# Minibinder variants against maize glutathione S-transferase 1

The target is the GST N-terminal domain of glutathione S-transferase 1 from Zea mays.

Target sequence: APMKLYGAVMSWNLTRCATALEEAGSDYEIVPINFATAEHKSPEHLVRNPFGQVPALQDGDLYLFESRAICKYAARKNKPEL

Starting minibinder: SPPSDDEVIEALIRIYAFVMERKRREGRAPNEALSKADKLRYMDLFIAKEGPLAAVLMADFLRSLQ

Computed backbone of the complex, before any changes:
């Protein structure tokens, strides 16, 4: 299944993570999180990131948050073979 | 010297697991909101368990909680 990148559509942090996933050639989809309705604090999102922040990445059973860490993860997962 | 990318990623993976286990231990649902004070308290407990290097590895994240 594709990775899921949760975040606010107009966020620089979401854009930065999406760019890293694109450059890595990753199979992912963006799941918009609506800040106007405080979806980032919703019970659904708090399972993804108990700190109620965006962006968050789901890769199978793995949840990762913090945009810089997500970018590092994206680059690491698509490392070229020697 | 700065932490490696892998060290930062692994620290955040361990934080997720630690927080979910701590919520369970305190009788909280996994989807329950944490107050700012509880977030900071959980991070203090995590750092006490993992050692002071955990705080260095996660400085940017810890700053975001303030």
């Amino acid at each position: 299944a594709p990775m899921k990148l949760y975040g606010a559509v107009m966020s620089w942090n979401l854009t930065r993570c999406a760019t890293a996933l694109e450059e890595a050639g990753s199979d992912y989809e963006i799941v918009p999180i609506n800040f106007a309705t405080a979806e980032h604090k919703s019970p659904e999102h708090l399972v993804r990131n108990p700190f109620g922040q965006v962006p968050a990445l789901q890769d199978g059973d793995l949840y990762l948050f913090e945009s810089r860490a997500i970018c590092k993860y994206a680059a690491r997962k698509n490392k070229p073979e020697l | 010297s700065p932490p490696s990318d892998d060290e930062v990623i692994e620290a955040l993976i361990r934080i997720y697991a630690f927080v979910m286990e701590r919520k369970r231990r305190e009788g909280r649902a996994p989807n329950e909101a944490l107050s700012k004070a509880d977030k900071l308290r959980y991070m203090d407990l995590f750092i006490a368990k993992e050692g002071p290097l955990a705080a260095v590895l996660m400085a940017d994240f810890l700053r975001s909680l303030q």

All structures and outcomes here are computed predictions, not measurements.

## Trial 1: P30I and K39W

If tested, P30I with K39W is expected to fall far behind the starting design, the initial reference. Binder K39, on helix 2, lies against target F51 and hydrogen-bonds to its backbone, while loop residue P30 grazes target L46 and V47. The variant cannot be placed reliably. Tryptophan's bulk or a loop loosened by losing proline could be responsible.

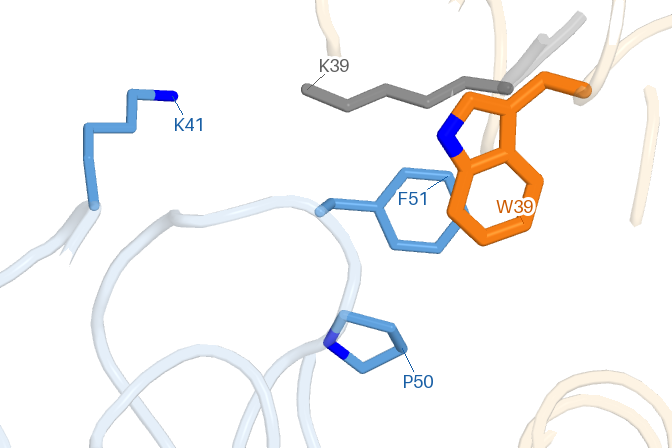
K39W near target K41, P50 and F51, with the old side chain gray, the new one orange and target residues blue. Each close-up shows one of several predicted models, with close polar atoms joined by dashes; the description keeps to bonds found in a majority of the models.

## Trial 2: Y16V and V19L

Y16V with V19L is predicted to weaken binding greatly. On binder helix 1, Y16 hydrogen-bonds to the target V47 backbone and rests against P50, Y63 and F65, while V19 meets target P50 and F51. No dependable pose emerges. Valine lacks tyrosine's reach and hydroxyl, a plausible cause, although V19L may contribute.

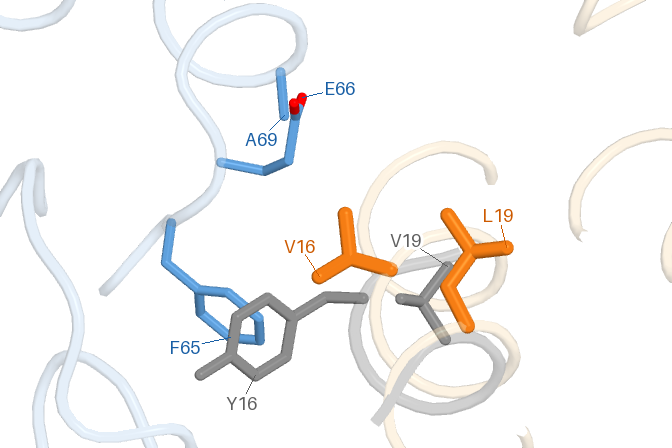
Y16V and V19L with target F65, E66 and A69, the old binder overlaid on the new pose.

## Trial 3: I9S and E32D

The I9S/E32D variant probably matches the reference in predicted binding. Binder I9, on helix 1, contacts target L64, K72, Y73 and R76, whereas serine reaches only K72. Salt bridges rearrange, perhaps compensating: binder D5 switches from target K72 to R68, and D6 from R76 to K72. Either acid at binder loop position 32 only brushes target L46.

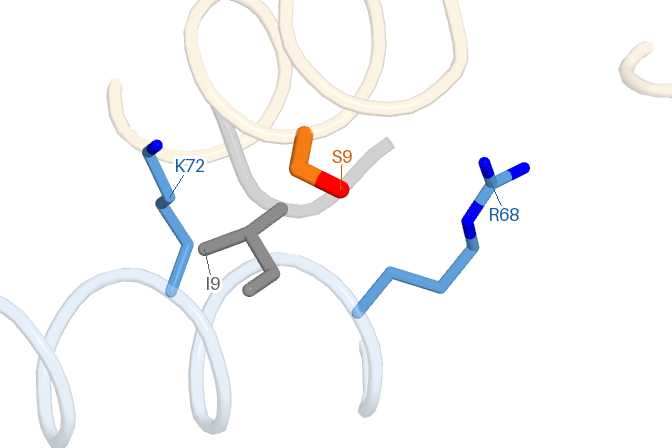
I9S with target R68 and K72, the old binder overlaid on the new pose.

## Trial 4: L12R and F61L

In a test, L12R with F61L is expected to come out level with the reference. Arginine at binder position 12, on helix 1, trades target F65 for L64, E66 and A69, forming a salt bridge with E66. On helix 3, leucine keeps F61's contacts with target F51 and F65 but loses E66. Gains and losses may cancel.

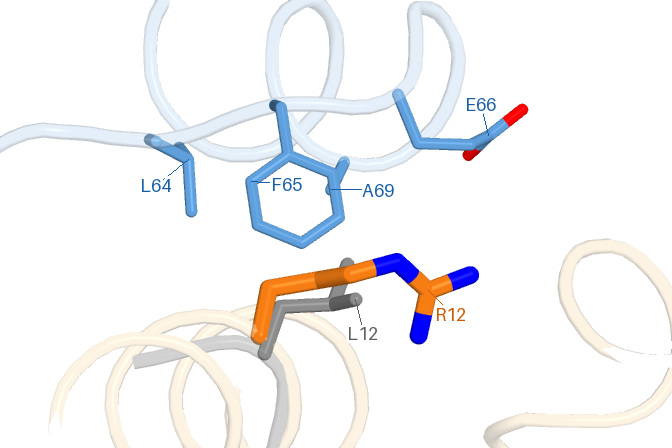
L12R beside target L64, F65, E66 and A69.

## Trial 5: N31G

N31G is predicted to strengthen binding slightly. Binder loop residue N31 sits against target P43, while glycine only skims P43, L46 and V47. The contacts do not explain the gain, though glycine may allow a more relaxed loop conformation. This variant replaces the starting design as the reference.

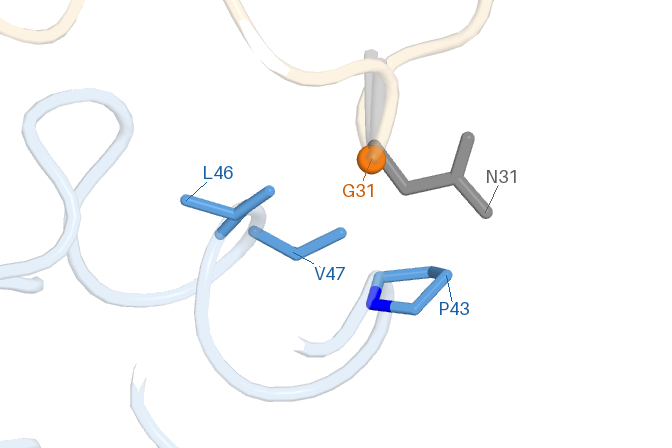
N31G near target P43, L46 and V47.

## Trial 6: E32L

The E32L variant is expected to bind far less strongly than the reference. Binder E32 has only marginal contact with target L46, yet leucine leaves the binding pose uncertain. Since aspartate is tolerated alongside I9S, the loop may need an acidic or polar side chain here.

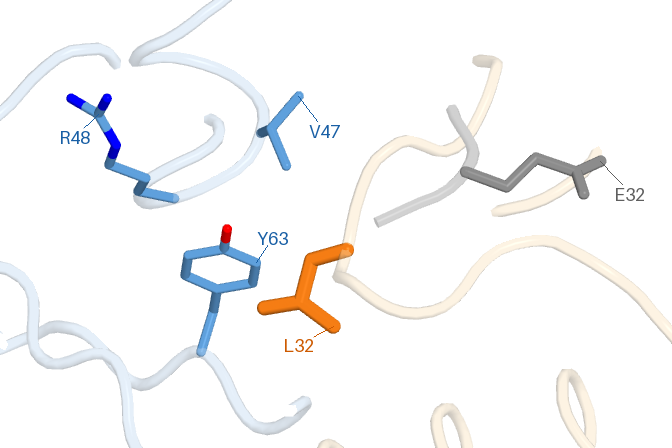
E32L with target V47, R48 and Y63, the old binder overlaid on the new pose.

## Trial 7: Y16R and F61H

If tested, Y16R with F61H is expected to trail the reference. Binder R16 hydrogen-bonds to the backbones of target V47 and R48 but loses tyrosine's contact with F65. Binder H61 keeps phenylalanine's partners and adds a hydrogen bond to target E66. Binder L12 and I15 shift their packing, and D6 loses its salt bridge with target R76. Added hydrogen bonds apparently do not offset placing more polar groups against this largely nonpolar surface.

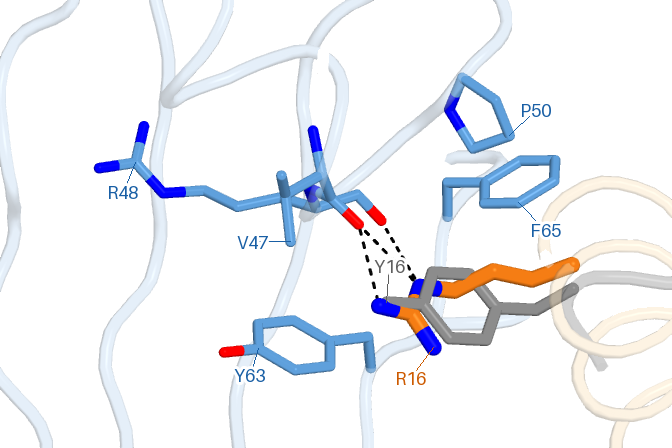
Y16R among target V47, R48, P50, Y63 and F65.

## Trial 8: I9V and L12F

Computation predicts stronger binding for I9V with L12F. Binder F12 keeps leucine's contact with target F65 and extends to E66 and A69. Binder V9 retains target K72 and Y73 and adds R76. Nearby, binder V8 gains target A69 and I15 gains F65, although M20 leaves V47. A larger ring beside a smaller branched residue may seat helix 1 more closely, but neither mutation is isolated. Both join N31G in the reference.

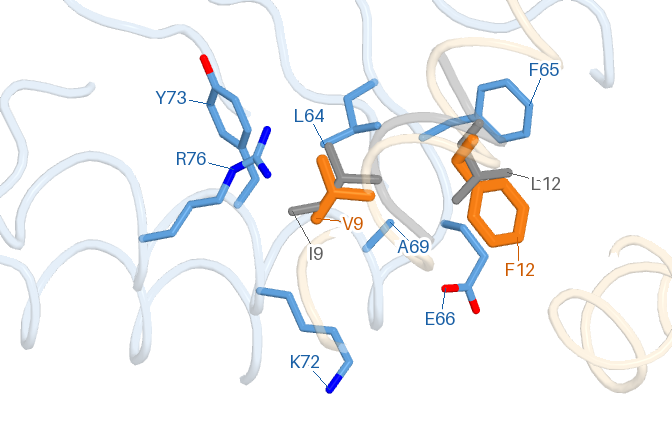
I9V and L12F against target F65, E66, A69, K72, Y73 and R76.

## Trial 9: A33E and L57V

The A33E/L57V variant probably binds slightly more strongly, as modelled. In the binder loop, E33 lies against target L46, which alanine scarcely reaches. On helix 3, V57 gives up leucine's faint contact with target R68. Glutamate's longer chain may supply useful packing, though either mutation could account for the gain. Both are carried forward.

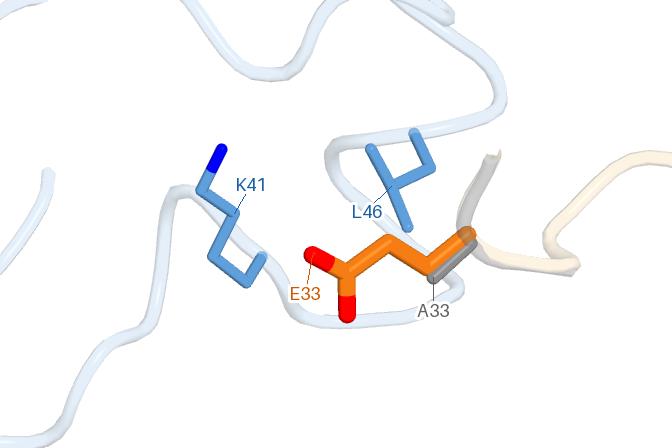
A33E near target K41 and L46.

## Trial 10: A11S and F61L

If tested, A11S with F61L is expected to roughly equal the reference. Binder position 11, on helix 1, has no persistent target contact with either side chain. Binder L61 keeps target F51 but loses F65 and E66. Binder D6 and V9 also release target R76, while V8 gains R68. The contacts do not explain why these losses cost so little.

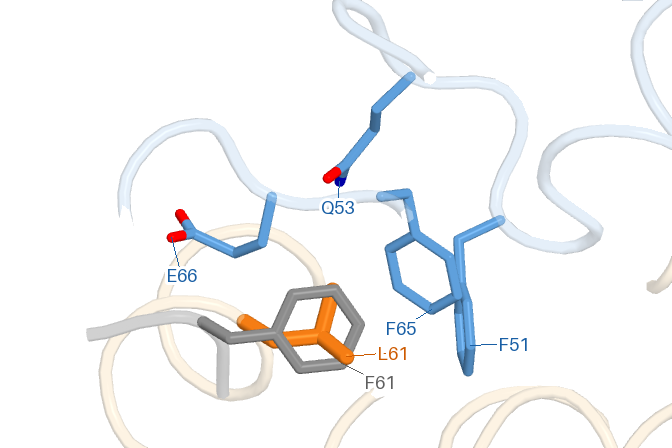
F61L beside target F51, Q53, F65 and E66.

## Trial 11: I15F and Y16H

I15F with Y16H is predicted to weaken binding. On binder helix 1, F15 meets target F51 and F65, just as isoleucine does. Binder H16 preserves the hydrogen bond to target V47 but loses P50. Other binder contacts also lapse: F12 with target F65, M43 with F51, and S64 with Q53. Extra bulk at 15, a shorter ring at 16, or both may disturb the surrounding fit.

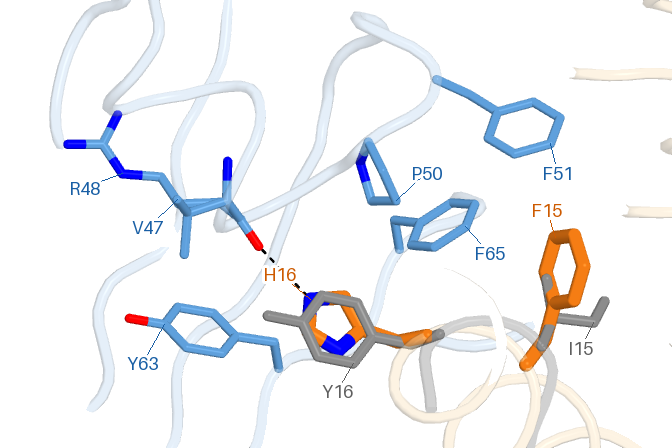
I15F and Y16H among target V47, P50, F51, Y63 and F65.

## Trial 12: V8F and S64N

The V8F/S64N variant is expected to bind about as strongly as the reference. On binder helix 1, F8 adds target R68 to valine's partners, A69 and K72. On helix 3, N64 loses serine's hydrogen bond to target Q53, and binder K39 also loses its bond to the F51 backbone. The added packing may balance these polar losses.

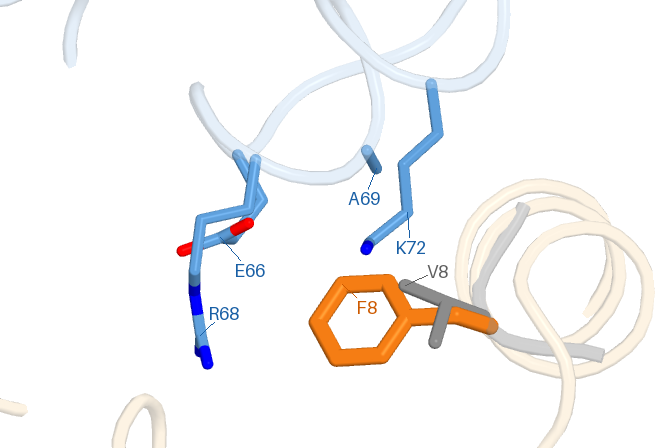
V8F near target E66, R68, A69 and K72.

## Trial 13: F61L

Tested alone, F61L is expected to fall slightly behind the reference. Leucine again keeps target F51 while losing F65 and E66. Binder I15 also leaves target F65, and K39 loses its hydrogen bond to F51. Since both paired trials containing F61L come out level, the broader aromatic ring seems to offer only a small advantage.

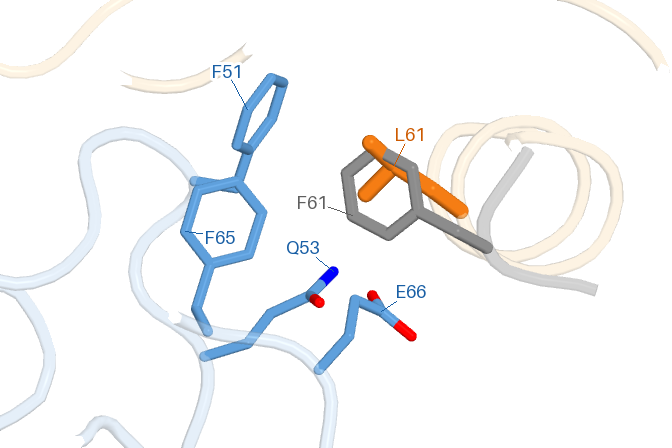
F61L with target F51, Q53, F65 and E66.

## Trial 14: D5E and D6Q

D5E with D6Q is predicted to leave binding essentially unchanged. Near the start of binder helix 1, E5 keeps the salt bridge with target K72 and adds one with K79. Neutral binder Q6 gives up the bridge with target R76. One charge pair may substitute for another on this basic patch.

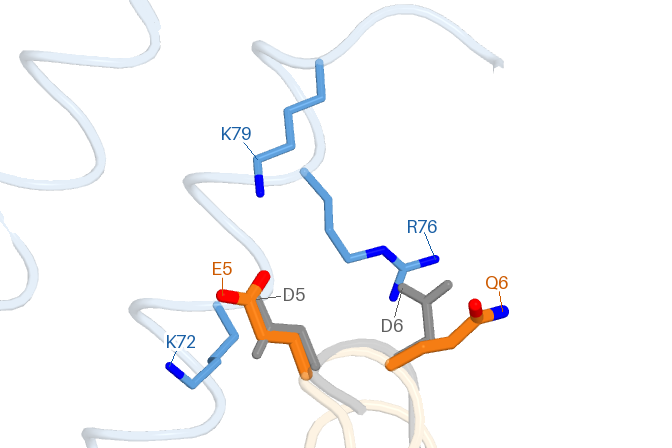
D5E and D6Q near target K72, R76 and K79.

## Trial 15: F12H and Y16R

The F12H/Y16R variant probably binds slightly less strongly, by prediction. Binder H12 retains target E66 and A69 but loses F65, as does binder I15. Binder R16 adds a hydrogen bond to the target R48 backbone but leaves P50. New packing by binder V9, M20 and E33 on target L64, V47 and K41, respectively, may soften the cost.

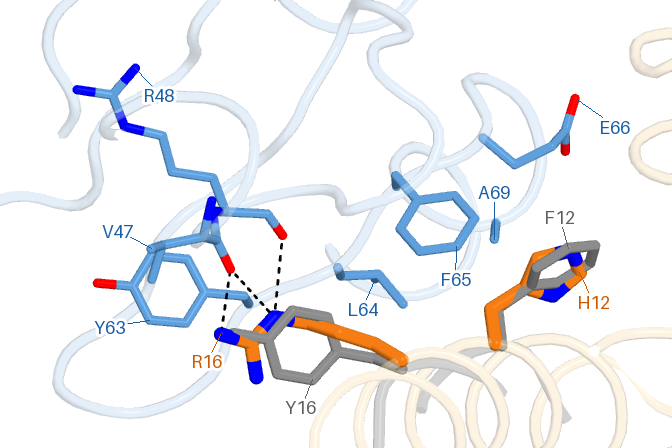
F12H and Y16R among target V47, R48, Y63, F65, E66 and A69.

## Trial 16: K39G

If tested, K39G is expected to come out level with the reference. Glycine gives up lysine's packing and hydrogen bond with target F51, and binder I15 also loses F51. Removing a positive charge near target K41 may compensate. This suggests that losing lysine does not by itself explain the P30I/K39W result.

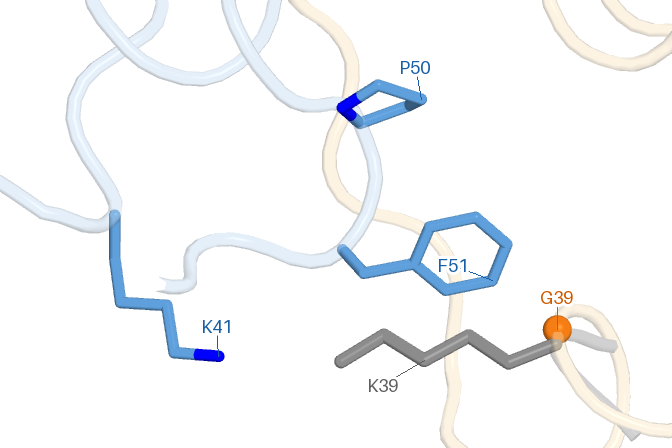
K39G near target K41, P50 and F51.

## Best design and what the target favors

The best design carries I9V, L12F, N31G, A33E and L57V. It ranks far above the starting design in predicted binding, and its interface is modelled with confidence.

Final sequence: SPPSDDEVVEAFIRIYAFVMERKRREGRAPGEELSKADKLRYMDLFIAKEGPLAAVVMADFLRSLQ

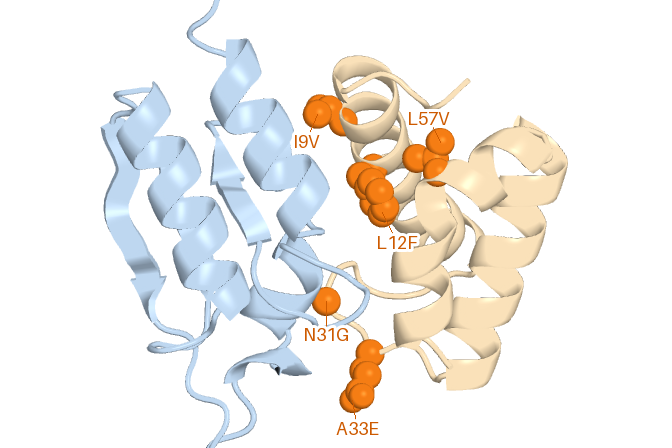
The final complex, with the target pale blue, the binder pale orange and side chains that differ from the start as orange spheres.

The predictions favor nonpolar coverage of target P50, F51, Y63 and F65. Binder F12, I15, Y16, V19 and F61 supply much of it, supported by M43 and L65. Tyrosine at 16 combines ring packing with a hydrogen bond to the target backbone, and every replacement ranks lower, although each accompanies another mutation. Phenylalanine is favored at 12 together with valine at 9, and mildly preferred over leucine at 61.

Around this core, acidic binder residues at 5, 6 and 10 complement target K72 and R76, with some freedom in the pairing. In the binder loop, the predictions favor glycine at 31, an acid at 32 and, in combination with L57V, glutamate at 33. Binder positions 8, 39 and 64 tolerate some change.

The changes to avoid are leucine at 32, the P30I/K39W pair, and exchanging the core's aromatic packing for additional hydrogen bonds.